Target: fructose PTS transporter subunit IIA from Faecalicoccus.

Target sequence: MEIGRMLCIENIYLKEKLNTKDEVLHFIGEVLWANKYIDDKEKVYEGYIARESEGTTGFGDSFAIPHCKSSAIHEAAIVVITLNRGIEWQAMDGKPVDFVIALAIPEALSGTLHLELLGKLASNLMEESFTEGLRNAKNKEELFKVLKVAIEEEEL

Starting minibinder sequence: SKYTKMLYLFRILFREFVNDITEEKLKILEKEIYDVIRGWSQKEIDEMEEVIKSELNKALNDPSATPDEILMLKTFLMLHQKVKKKLQQ

Modelled complex:
Amino acid sequence: MEIGRMLCIENIYLKEKLNTKDEVLHFIGEVLWANKYIDDKEKVYEGYIARESEGTTGFGDSFAIPHCKSSAIHEAAIVVITLNRGIEWQAMDGKPVDFVIALAIPEALSGTLHLELLGKLASNLMEESFTEGLRNAKNKEELFKVLKVAIEEEEL
Amino acid sequence: SKYTKMLYLFRILFREFVNDITEEKLKILEKEIYDVIRGWSQKEIDEMEEVIKSELNKALNDPSATPDEILMLKTFLMLHQKVKKKLQQ
């Protein structure tokens, strides 16, 4: 899978002082809007909330992968947010979340693209080498490289 | 455990299409299972099947379990068994 503009350094935010899942989902919308991926912050936020209400996106080991498919999203995007402290996400392992990898998928793209990307991220989150690589990254540039390698690996 | 993480993987993916199940989406889920368990031993693949059966039995006996959770576990079991057969060839 070719990452293209889905992940840019400008989409990575480290050590943010956000205290609730709702604050994080709003912040994701602000990032997407500021970086010109969306034109309707409220519609995108509502999309993230609707998905969360169907079942948690808290994968485990303090990671969450909130995701949204919406007509307000013009270009696929990944937003990465790390938090100063873990917050409640109703994660599947009961642990607070402090590492958020958010997906925004245009509704106009393939009906299966978001499943393939989500599957790729979730399966990598099962691998200790990937999760340790993300958490040991010292800056946005290192974190970007870890994600880029994981997303682009073996698609060809 | 890798079995617990595999349940989490399937649960999060299944939520994306529970209201619009298609053959194409089922093939994507099957491929994801295949890509993960193709590297497991036969013992691990068999143990995963028993974990799924155990979780399904718990859900069937839990009044608070949702129809979607039960459908997810039934679908996972079906696809896991299908991939297990493919790997034996």

All structures and binding outcomes here were predicted by computation, not measured.

In round 1, after E24→Q, the predicted affinity for the target was about the same. On binder helix 2, E24 had only grazed the target's T112, and the similarly sized but uncharged glutamine rested against it. The closer contact brought no clear benefit, so the starting design remained the template, the best design so far and the basis for the next round.

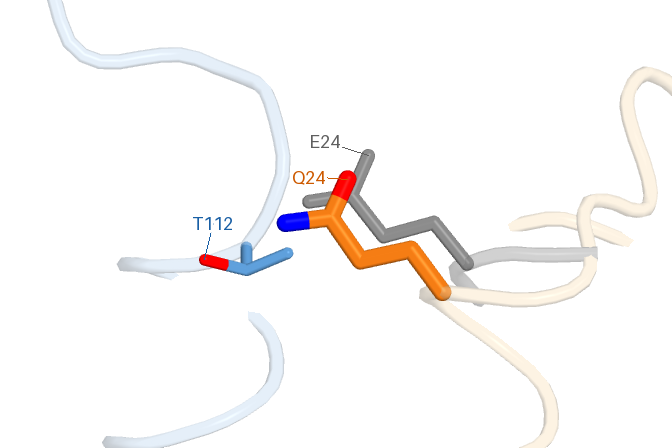
E24→Q beside target T112, with the old side chain in gray, the new one in orange and target residues in blue. Throughout, dashed lines are the polar contacts of just the one model drawn; the discussion ignores those that don't recur across predictions.

When R11→E + K25→Q was introduced into the template in round 2, predicted binding held steady. Position 11 on binder helix 1 touched target M92 with either charge. On helix 2, Q25 gave up the lysine's contact with target L115, and elsewhere binder R15 drew away from target R51. Neither contact seemed essential here, and the template was unchanged.

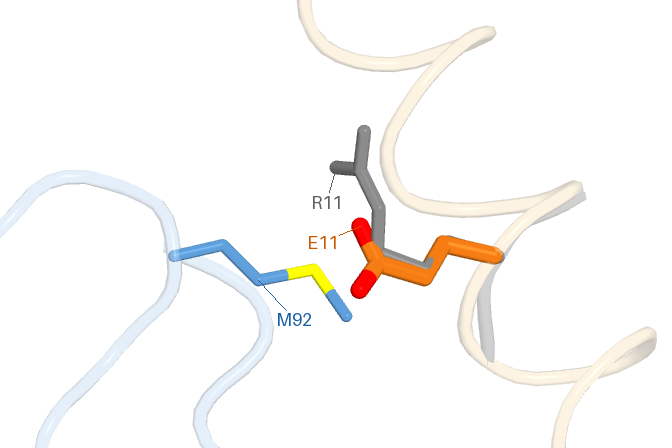
R11→E beside target M92.

In round 3, the K5→N + R15→K variant was predicted to reduce affinity sharply and was dropped. On helix 1, N5 still touched target M126 but lost the lysine's salt bridge to target D61. K15 kept the arginine's contacts with target R51 and E54, including the hydrogen bond to the E54 backbone. The broken salt bridge was the most visible difference, but the decline could not be assigned to either substitution alone.

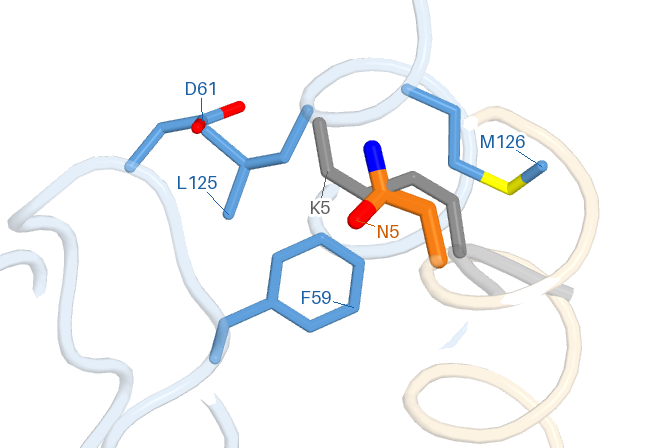
K5→N with target F59, D61, L125 and M126.

Round 4's substitution, Y8→D, fell far below the template in predicted binding. The tyrosine on helix 1 had lain against target F59, M92 and D93 and hydrogen-bonded to the M92 backbone. Aspartate kept only a contact with M92. A short, charged side chain probably could not cover this largely nonpolar patch, and new contacts from helix 2 to target E116 and S123 did not compensate.

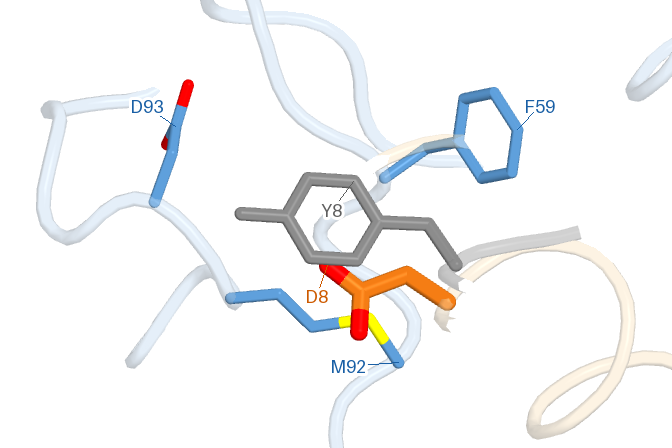
Y8→D with target F59, M92 and D93.

K5→M, in round 5, was worth a look because it left predicted binding about where it was. Methionine gave up the salt bridge to target D61, stayed against M126 and reached F59. The salt bridge therefore appeared dispensable, and its loss alone was an unlikely explanation for round 3. The template kept K5.

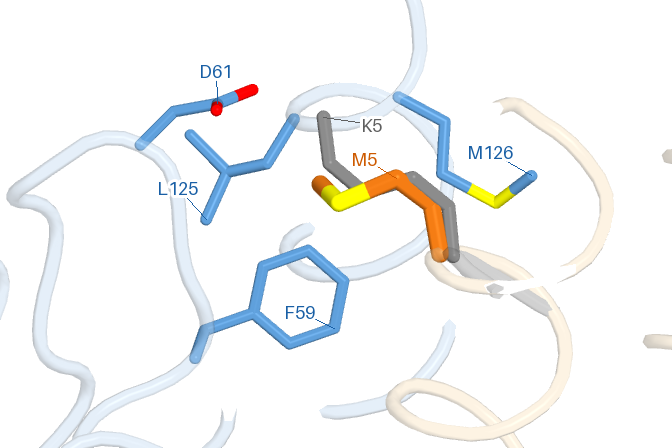
K5→M with target F59, D61, L125 and M126.

When it came to L9→F + R15→Q in round 6, predicted binding got better. On helix 1, L9 had touched target A122 and M126, and the larger phenylalanine extended along the same target helix to G119 and S123. Q15 preserved the arginine's contacts with target R51 and E54 while removing a positive charge beside R51. Either broader packing or reduced repulsion could have helped. Both substitutions entered the template.

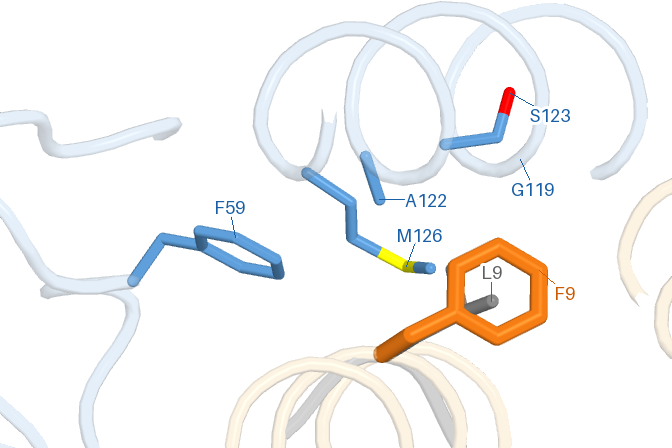
L9→F with target F59, G119, A122, S123 and M126.

After V36→Y in round 7, the computed affinity was lower. The valine on helix 2 had sat at the fringe of target S123 and M126, whereas tyrosine pressed against M126 and hydrogen-bonded to target E127. Meanwhile, binder I12 lost target M92 and binder I28 lost target L115. The bulky ring may have made its local gains by disturbing the fit elsewhere, and V36 stayed.

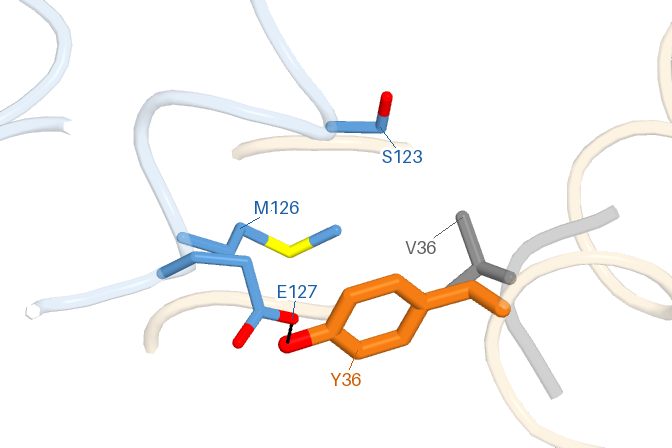
V36→Y with target S123, M126 and E127.

When F9→V + I12→Q + L13→I + R38→K went into the template in round 8, predicted binding declined steeply. I12, on helix 1, had nestled among target T57, I65, H67 and M92, and glutamine replaced that packing with a hydrogen bond to target R51. V9 reached only target F59 and A122, I13 kept the leucine's partners, and K38 on helix 2 lost a salt bridge to target E155. Thinner nonpolar packing along helix 1 was a plausible cause, though no substitution was isolated. The set was discarded.

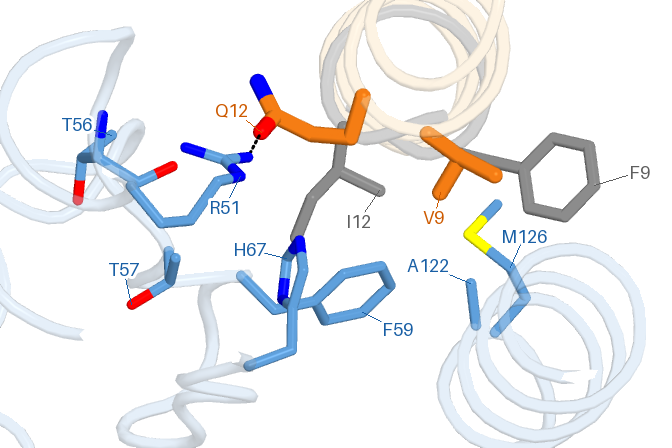
I12→Q + F9→V with target R51, T56, T57, F59, H67, A122 and M126.

In round 9, the F9→L + R11→E + F17→R + D35→Q variant was an affinity-reducing change in the modelled complex. F17, on helix 1, had covered target L115, while arginine turned to target E54. L9 traded target G119 for F59, E11 stayed on target M92, and Q35 removed a like-charge pairing with target E155. Binder Q15 also lost its packing against target R51 and E54. Placing a charge at the nonpolar position 17 may have contributed, but all four substitutions were tested and dropped together.

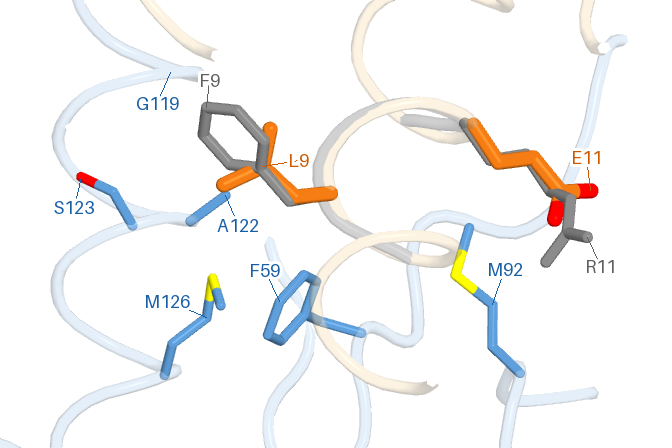
F9→L + R11→E with target F59, M92, G119, A122, S123 and M126.

The round 10 set, K5→R + M6→L + E16→D + E23→D, underperformed the template in predicted binding. R5 and L6 kept their predecessors' contacts, and position 23 stayed clear of the target. On helix 1, D16 retained the salt bridge to target R51 and hydrogen-bonded to both H67 and H114, but it lost target L115 and L118 and sat near the negative charge of target E54. This suggested that glutamate's extra length suited the site, although the other substitutions could not be ruled out.

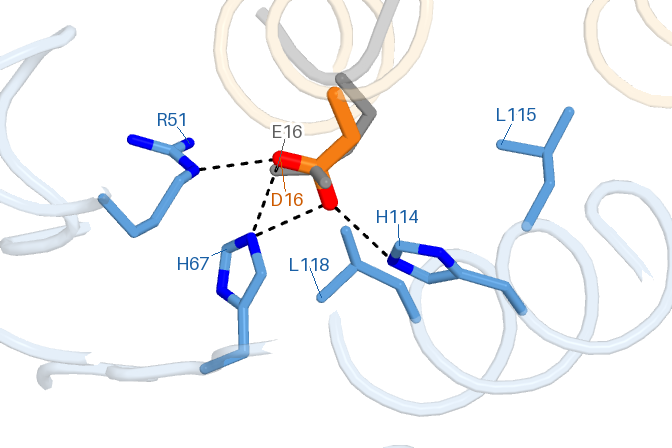
E16→D with target R51, H67, H114, L115 and L118.

L13→W + F17→V, in round 11, deserved a look because it impaired predicted binding. L13, on helix 1, had fitted against target L118 and G119, whereas tryptophan touched only G119. V17 maintained the contact with target L115, and binder I12 slipped away from target H67. The indole may have been too large to sit so close to the target helix. The pair was not kept.

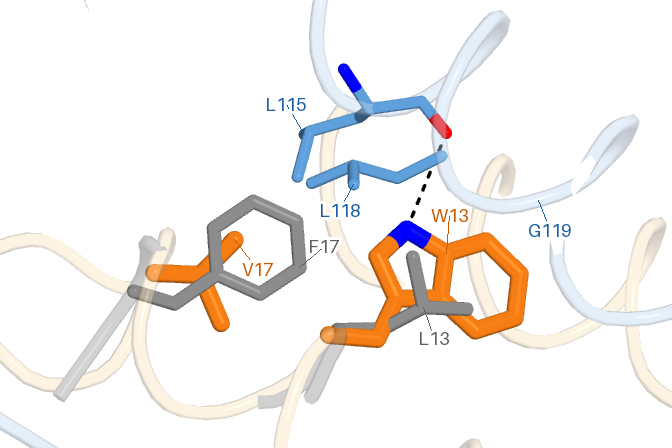
L13→W + F17→V with target L115, L118 and G119.

As for L13→Y + K31→R + E32→I + R38→V in round 12, predicted binding got much worse. Y13 kept target L118 and G119 and added a hydrogen bond to the L115 backbone, but binder F9 lost target G119 and S123. On helix 2, I32 settled against target G119, while positions 31 and 38 both lost salt bridges to target E155. Crowding around G119 and the missing charge pairs were both possible causes. The template stood.

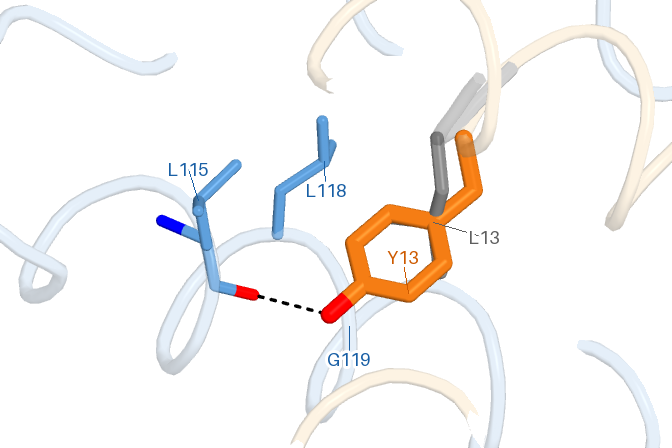
L13→Y with target L115, L118 and G119.

After F17→V alone in round 13, the predicted affinity was higher, and this variant became the template. Valine touched target L115 as phenylalanine had, and binder E24 gained a contact with target T112. These small differences did not readily explain the improvement. The result did point to W13 as the liability in round 11, since its companion substitution was favorable by itself.

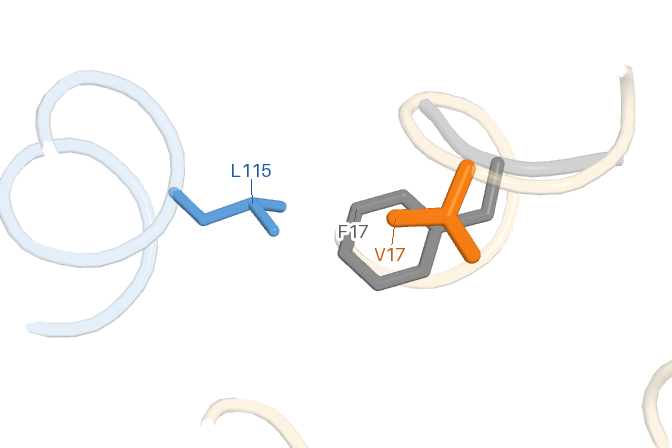
F17→V beside target L115.

When K2→N + K5→Y was introduced in round 14, modelled binding held about steady. Position 2, at the start of helix 1, only brushed target M126 with either side chain. Y5 exchanged the salt bridge to target D61 for contacts with F59 and G60 and stayed on M126, while binder F9 lost touch with target F59. Position 5 again tolerated an uncharged residue, but neither substitution was carried forward.

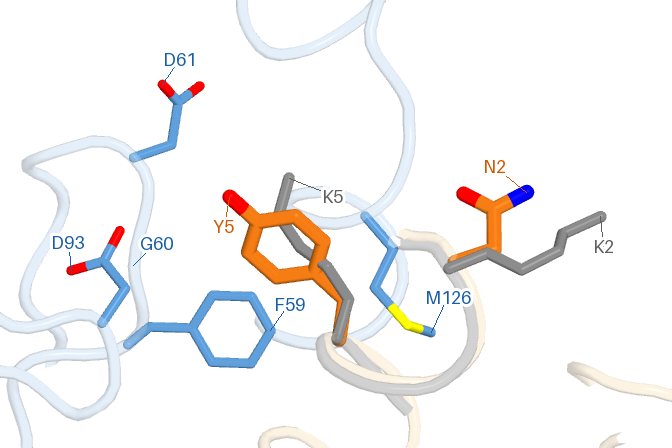
K5→Y + K2→N with target F59, G60, D61, D93 and M126.

In round 15, the F9→L + E32→F + R38→K + S64→N variant was an affinity-enhancing change in the predicted complex. L9 withdrew from target G119 and S123 but kept F59, A122 and M126. On helix 2, where E32 had touched target G119, F32 lay over A122 and S123. K38 lost the arginine's contact with target L156, and position 64, in a binder loop, made no lasting contact before or after. Binder K5 and I12 also gained hydrogen bonds to target L125 and R51, respectively. A ring supplied by helix 2 may have complemented the smaller residue at position 9, though no variant tested this separately. All four substitutions entered the template.

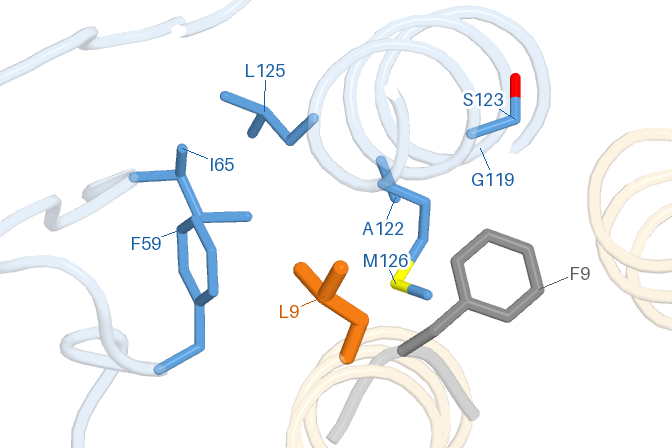
F9→L with target F59, I65, G119, A122, S123, L125 and M126.

The round 16 set, K5→S + M6→V + L9→M + I28→L, roughly matched the template in predicted binding and was not adopted. S5 kept only target M126, while the flexible M9 reached further, to target I65 and L125. V6 still touched target M126, and L28 on helix 2 retained target T112, E116 and L115. Gains at position 9 may have offset losses at position 5, or each change may have mattered little.

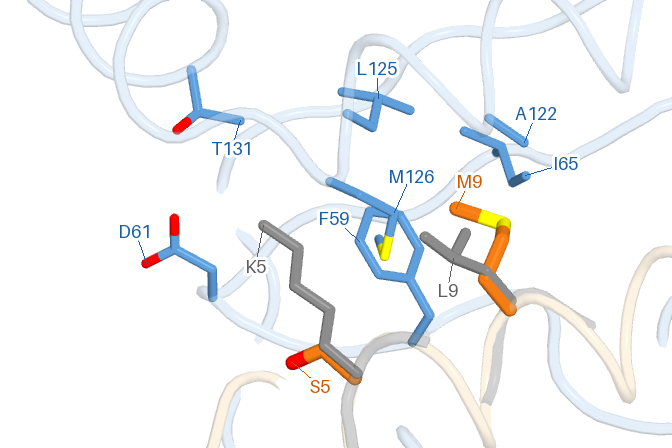
L9→M + K5→S with target F59, D61, I65, A122, L125, M126 and T131.

The best design overall was the round 15 template, which was predicted to bind far better than the starting design. It carried R15→Q + F17→V + E32→F + R38→K + S64→N, with position 9 back at its original leucine.

Final sequence: SKYTKMLYLFRILFQEVVNDITEEKLKILEKFIYDVIKGWSQKEIDEMEEVIKSELNKALNDPNATPDEILMLKTFLMLHQKVKKKLQQ

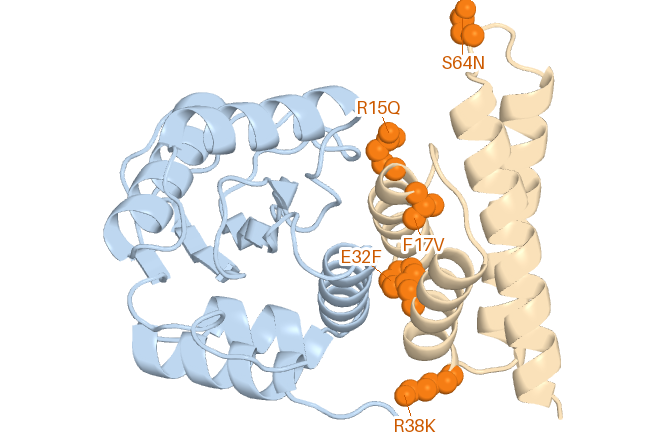
The whole final complex, with the target in pale blue, the binder in pale orange and the side chains that differ from the start as orange spheres.

Taken together, the predictions favored a binder whose helix 1 laid a nonpolar face against the target. Its clearest requirement was at position 8, where tyrosine covered target F59 and M92 and bonded to the M92 backbone. The better designs also had leucine, methionine or phenylalanine at position 9 against target A122 and M126, isoleucine at 12 near target T57 and I65, leucine at 13 over target L118 and G119, and a compact valine at 17 on target L115. Beside that face, they placed a neutral Q15 next to target R51 and E54, and used E16 to reach target R51, H67 and H114.

On helix 2, the favored arrangement had an aliphatic residue at position 28 against target T112 and L115, phenylalanine at 32 over target A122 and S123, and a small valine at 36. Binder positions 5, 11 and 24 were more permissive. The predictions argued most directly against aspartate at 8, tryptophan at 13 and tyrosine at 36. Glutamine at 12, tyrosine at 13, aspartate at 16 and arginine at 17 were also suspect, although that evidence, like the support for Q15 and F32, came only from combined substitutions. Variants that gained a hydrogen bond while giving up established nonpolar packing were repeatedly predicted to bind less well.